# A nanobody interface on an Asp23 family protein

The target is an Asp23 family protein from Actinomycetes, possibly a single domain of it.

Target sequence: MIDEETRDKIVAAVGGVSGLRPATPLGAGDPAWWPWDTRRYAVDLGPTTVEVRVIAAALPLPPLLNLAAEAVRGVLHGTRWENAALRLVVTELDAAAFADDQGG

Starting nanobody (VHH): DVQLVESGGGLVQPGGSLRLSCAASGFTSSDYIMGWFRQAPGKEREFIGAIFWSKGYEFYAISEKGRFTISRDNSKNTLYLQMNSLRPEDTAVYYCAKIDEDGNIYSGDADYWGQGTLVTVSS

Numbering is sequential along each chain and follows no antibody scheme. The target site comprises a helical stretch from Leu61 to Arg73, a strand from Ala85 to Val90, and flanking loop residues including Leu59, Pro60 and Leu93. The binder's CDR2 lies against the helix, its Glu58 and Tyr60 pair with the strand through backbone hydrogen bonds, and its CDR3 covers target Leu59, Leu61 and Leu93.

All structures here are predicted, and all effects on binding are computed from them, not measured. Each variant is made from, and compared with, the best design so far.

## CDR2 and the helix face

The variant K55D, F59P, I105L is predicted to be strongly deleterious. Binder Lys55 originally forms a salt bridge with target Glu70, while Phe59 rests on target Leu65 and Leu88, and Ile105 on target Leu61. The variant cannot be placed reliably, perhaps because aspartate repels the glutamate and proline distorts the paired backbone.

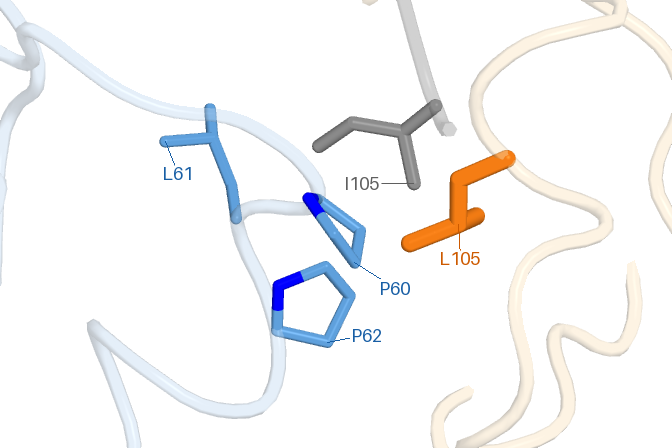
I105L overlaid on the earlier pose near target Pro60, Leu61 and Pro62, with the old side chain gray, the new orange and target residues blue. Throughout, dashed lines are the polar contacts of just the one model drawn; the text goes by what most predictions agree on, which may be fewer bonds.

Combining Y57K, E58I and D102L gives much lower predicted affinity. No dependable complex emerges. The changes remove the binder's Tyr57 ring, which covers target Ala69, Glu70 and Arg73, and the Glu58 charge that pairs with target Arg87; either loss could matter.

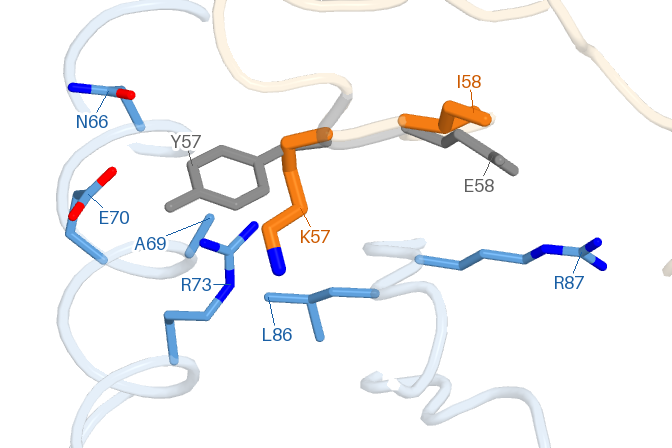
Y57K and E58I on the earlier pose, beside target Glu70, Arg73 and Arg87.

F52R with Y57W is computed to be highly unfavorable. Binder Phe52 normally sits against target Pro62 and Asn66, on the same helix that Tyr57 contacts. With both replaced, the binding mode is uncertain, and the starting design stands.

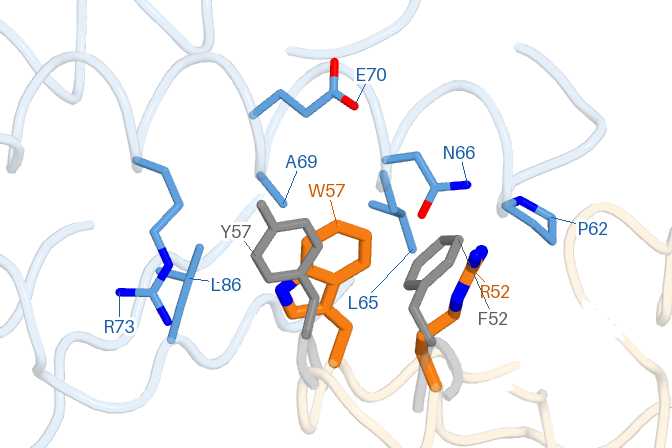
F52R and Y57W among target Pro62, Asn66, Ala69 and Glu70.

## The leucine patch and the adjoining helix

G103S with Y106L is predicted to be strongly beneficial, and becomes the best design so far. Binder Leu106 contacts target Leu61 and Leu93, as tyrosine did, but a smaller aliphatic group may fit them more snugly. Binder Ser103 only grazes target Pro60 and Pro62, and binder Ile33 loses its packing against the latter. Neither change can be credited alone.

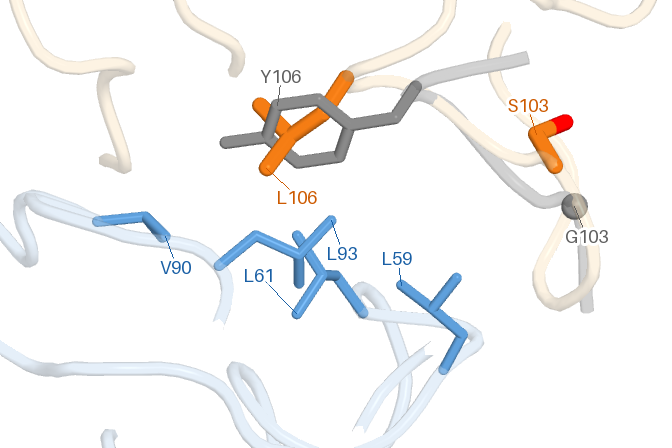
Y106L and G103S with target Leu59, Leu61, Val90 and Leu93.

On this background, F52R, Y57W and D102N are predicted to be advantageous, and all three are carried forward. Binder Trp57 gives up tyrosine's hydrogen bond to target Glu70 but spreads across target Asn66, Ala69, Glu70 and Leu86. Binder Arg52 retains packing on target Asn66, Phe59 gains target Ala69, and Asn102 stays peripheral, while the binder's Lys55 salt bridge disappears. Broader packing may outweigh the lost polar bonds. Since F52R and Y57W fared badly earlier, their effect appears to depend on CDR3, through D102N, the previously retained changes or both.

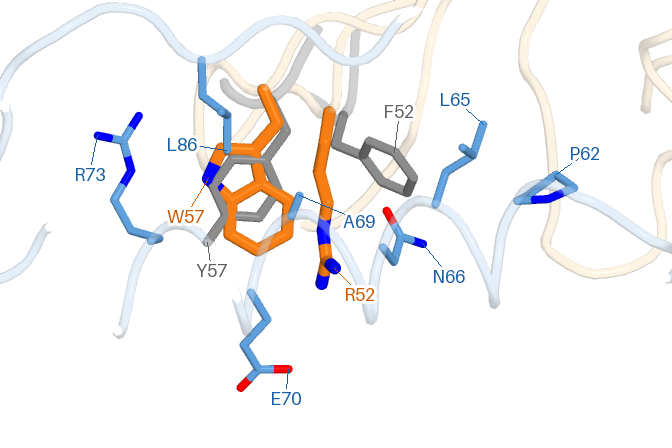
Y57W and F52R beside target Asn66, Ala69, Glu70 and Leu86.

## The strand edge and the CDR3 rim

Predicted affinity is far lower with F59L and E101V. Binder Phe59 spans helix and strand at target Leu65, Ala69 and Leu88, whereas Glu101 merely skirts target Pro60, Pro62 and Pro63. Leucine may underfill the ring's space, although no reliable structure shows this.

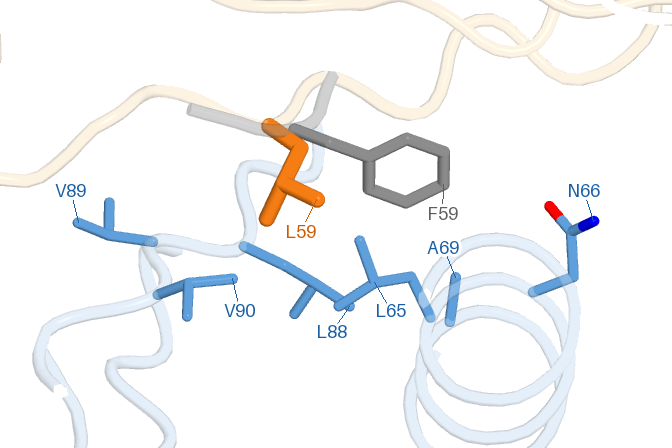
F59L superposed on the earlier pose, with target Leu65, Ala69 and Leu88.

E58D together with E101W is predicted to be severely damaging. The binder has no well-defined placement. Aspartate keeps the charge but may be too short to engage target Arg87 well, or tryptophan may crowd the target's prolines.

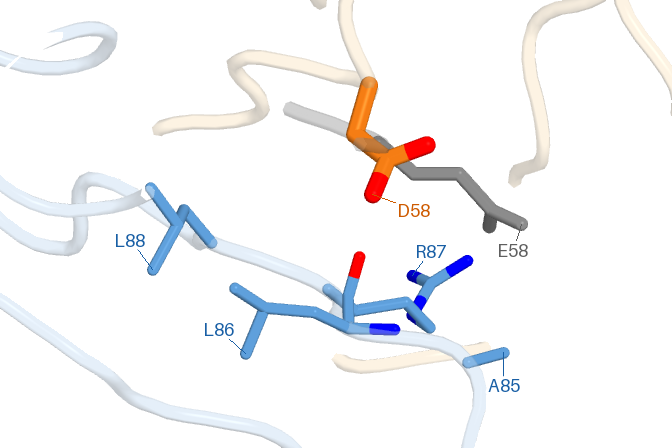
E58D alongside target Ala85, Leu86, Arg87 and Leu88.

The CDR3 changes D100S, N102M and L106F are computed to be very unfavorable. Binder Asp100 and Asn102 have only glancing target contacts, so their replacement might act through loop shape. Phenylalanine also returns a ring to the leucine patch, but the complex is too uncertain to separate these possibilities.

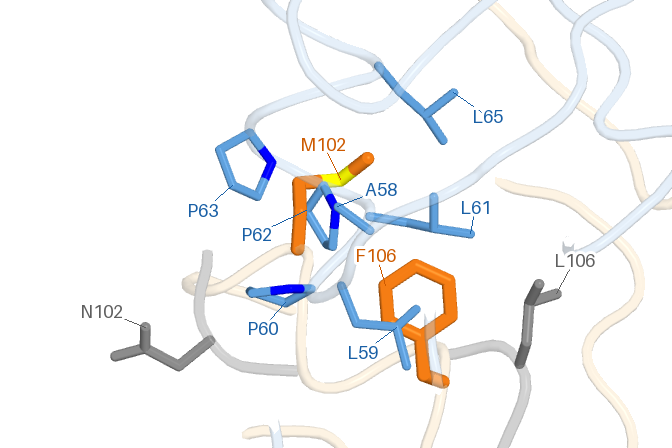
L106F and N102M on the earlier pose, near target Leu59, Pro60 and Leu61.

I33T with the reversion L106Y is predicted to be strongly deleterious. Binder Tyr106 still contacts target Leu61 and Leu93. In CDR1, Thr33 lacks isoleucine's light contact with target Pro62 and Asn66, and binder Arg52 no longer packs against that asparagine. The result fits a preference for leucine at 106, though I33T may share the cost.

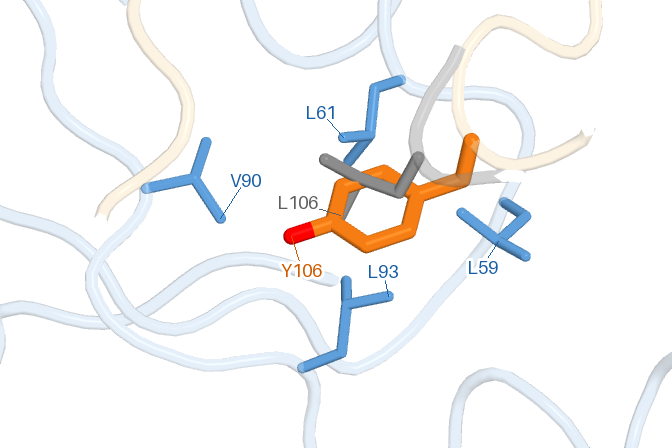
L106Y amid target Leu59, Leu61, Val90 and Leu93.

## The helix and its neighboring prolines

W57I, E101V and I105L sharply lower predicted affinity. The modelled complex is unreliable. Isoleucine probably cannot reach from target Asn66 to Leu86 as binder Trp57 does, and reshaping binder Ile105 could disturb its fit on target Leu61.

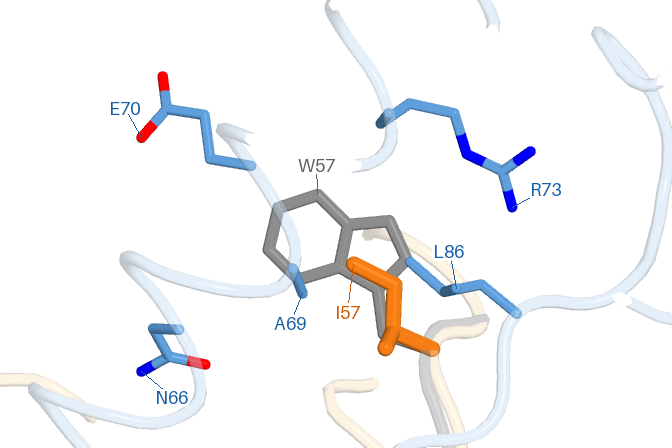
W57I overlaid on the earlier pose, with target Asn66, Glu70 and Leu86.

The pair W57K and E101Y is computed to be highly unfavorable. Lysine could in principle pair with target Glu70, yet no convincing arrangement results. A flexible charged chain may be a poor substitute for the broad indole surface.

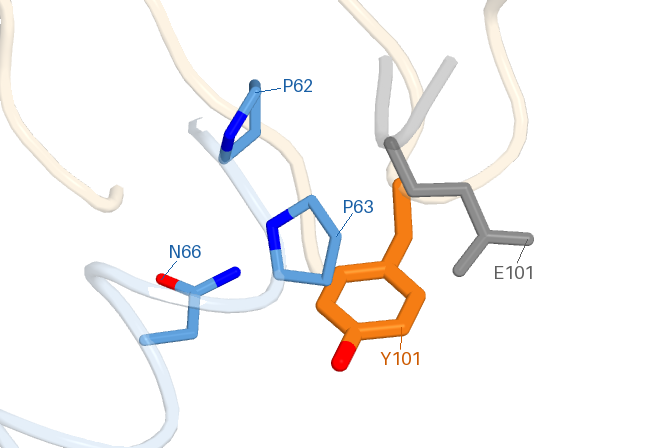
E101Y on the earlier pose, next to target Pro62, Pro63 and Asn66.

For I99L, S103Y and N104E, the predicted effect is severely damaging. The original binder residues only brush target Leu59, Pro60 or Pro62, and the variant has no settled position. Such slight contacts do not explain so large a loss.

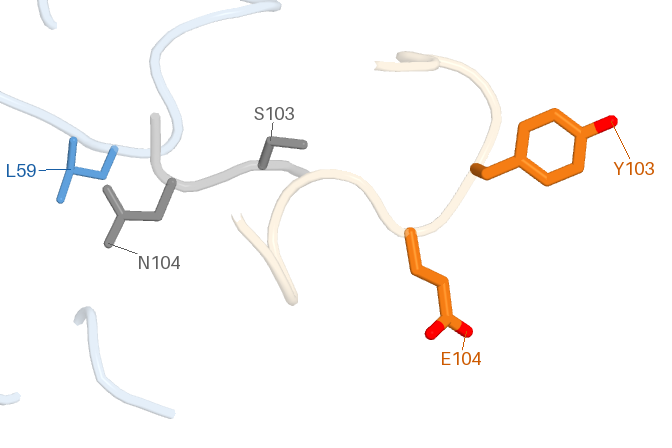
N104E and S103Y superposed on the earlier pose beside target Leu59.

D100L with L106N is predicted to be strongly deleterious. Binder Leu100 remains marginal at target Pro62, but Asn106 leaves target Leu61 and scarcely reaches target Leu93. The binder shifts, and its Phe59 loses target Ala69. A polar amide plausibly anchors CDR3 poorly on this hydrophobic patch.

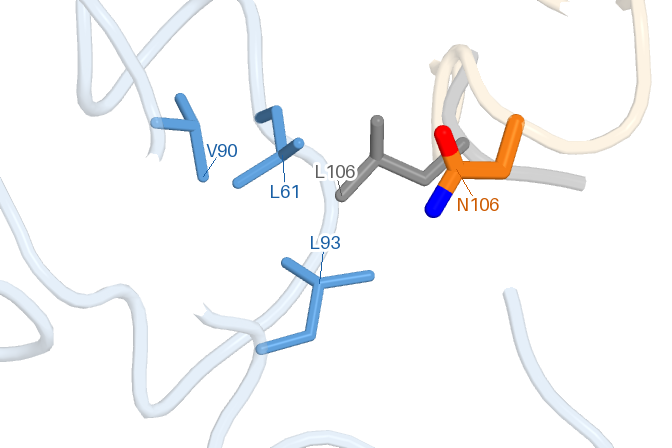
L106N with target Leu61, Val90 and Leu93.

## CDR2 between helix and strand

Predicted affinity falls steeply with R52Q, E58L and S103W. Leucine cannot reproduce the salt bridge from binder Glu58 to target Arg87, and glutamine may fit target Asn66 differently from arginine. Without a trustworthy structure, both remain conjectures.

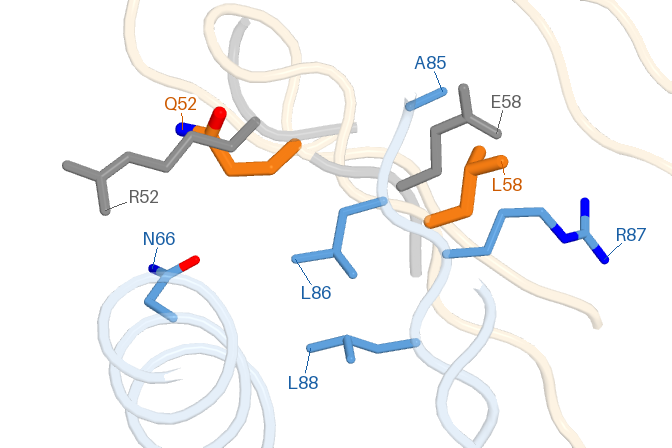
E58L and R52Q near target Asn66, Leu86, Arg87 and Leu88.

R52Q paired with G56L is computed to be very unfavorable. Binder Gly56 lightly touches target Leu86, just ahead of the paired segment. A side chain there might clash or restrict the backbone, but placement is unresolved and R52Q may contribute.

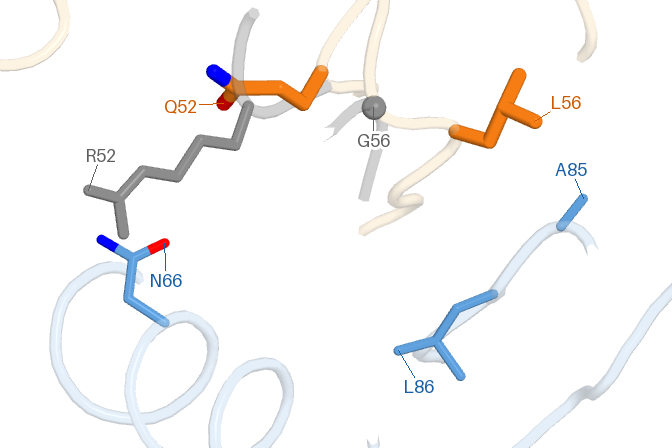
G56L and R52Q beside target Asn66, Ala85 and Leu86.

W57F and L106Y together are predicted to be highly damaging. The variant yields no clear binding mode. It shrinks the ring on the target helix while enlarging the residue on target Leu61 and Leu93, suggesting that shape matters as well as hydrophobicity.

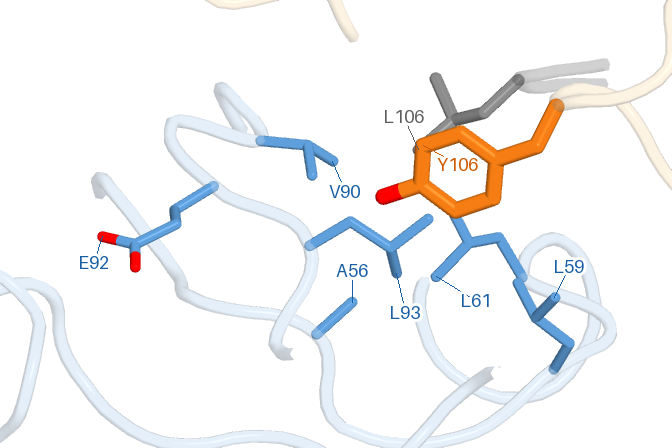
L106Y on the earlier pose, among target Leu59, Leu61 and Leu93.

With W57P, E58D and S103P, predicted affinity is much lower. No credible complex is obtained. Proline at binder position 57 removes the indole and may strain the adjacent backbone, which normally hydrogen-bonds to target Leu86 and Leu88.

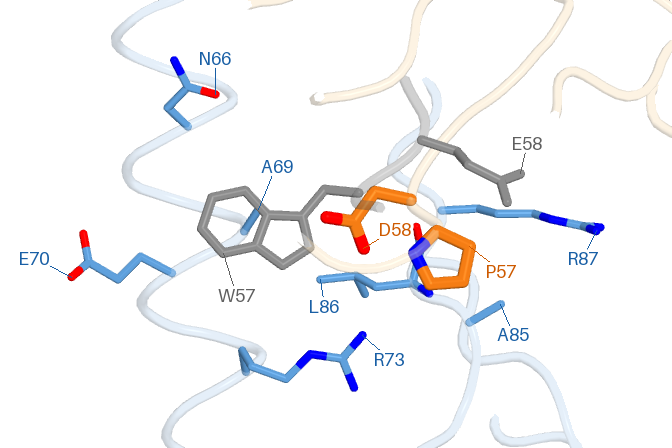
W57P and E58D overlaid on the earlier pose, with target Glu70, Leu86 and Arg87.

R52Y with E101N is computed to be strongly unfavorable. Binder Tyr52 keeps target Asn66 and adds a hydrogen bond to the backbone of target Pro62, while binder Trp57 gains target Arg73. Binder Asn101 skims the same prolines as glutamate. These contacts do not account for the loss, although removing two charges could matter.

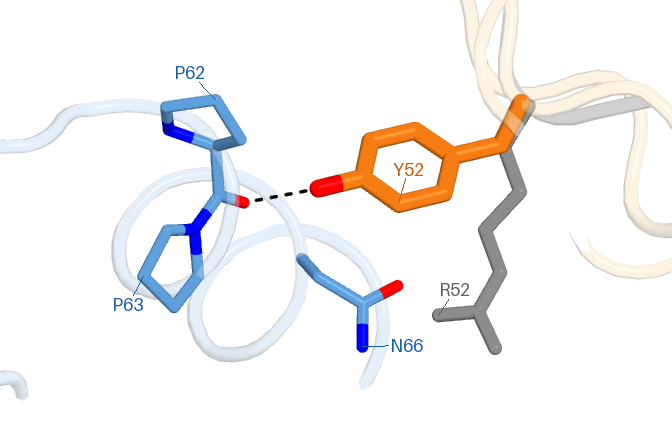
R52Y next to target Pro62, Pro63 and Asn66.

E58Y combined with E101I is predicted to be severely deleterious. The binder's position is again indeterminate. Tyrosine offers target Arg87 no negative charge, a plausible cost that cannot be separated from the loss of binder Glu101.

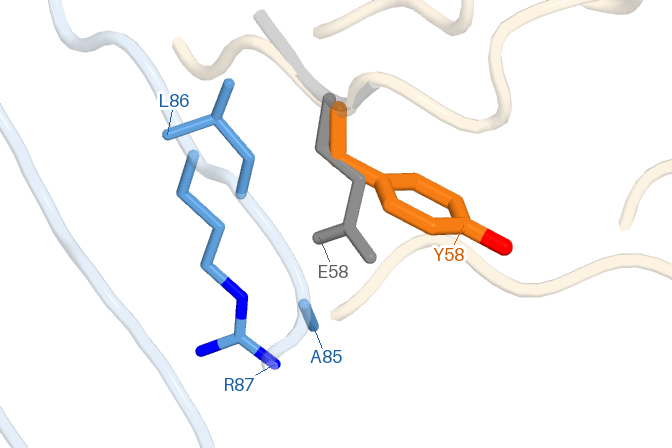
E58Y on the earlier pose, alongside target Ala85, Leu86 and Arg87.

## The interface as a whole

The best design overall carries F52R, Y57W, D102N, G103S and Y106L. It is computed to be far more favorable than the start, with a moderately confident interface.

Final sequence: DVQLVESGGGLVQPGGSLRLSCAASGFTSSDYIMGWFRQAPGKEREFIGAIRWSKGWEFYAISEKGRFTISRDNSKNTLYLQMNSLRPEDTAVYYCAKIDENSNILSGDADYWGQGTLVTVSS

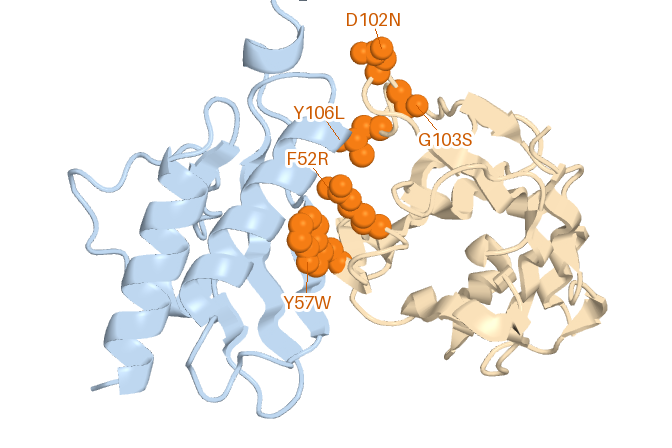
The final complex, with the target pale blue, the binder pale orange and side chains that differ from the start as orange spheres.

The predictions favor a binder that pairs with the target strand. Binder Glu58, Tyr60 and Ile62 make backbone hydrogen bonds along target Leu86, Leu88 and Val90, with Glu58 also forming a salt bridge to target Arg87 and Ile62 resting on target Val89 and Thr91. Against the helix, they favor large aromatic side chains, binder Trp57 and Phe59, with Arg52 on target Asn66, although Arg52 and Trp57 are favorable only alongside the altered CDR3. On the leucine patch, they favor the binder's aliphatic Ile105 and Leu106.

They disfavor variants that shorten or neutralize binder Glu58, shrink its aromatic residues at 57 or 59, put proline in CDR2, or place an aromatic or polar residue at 106. Every variant replacing binder Glu101 also fares poorly, despite its slight contacts. Because all changes come in combinations, these preferences for individual positions remain inferences.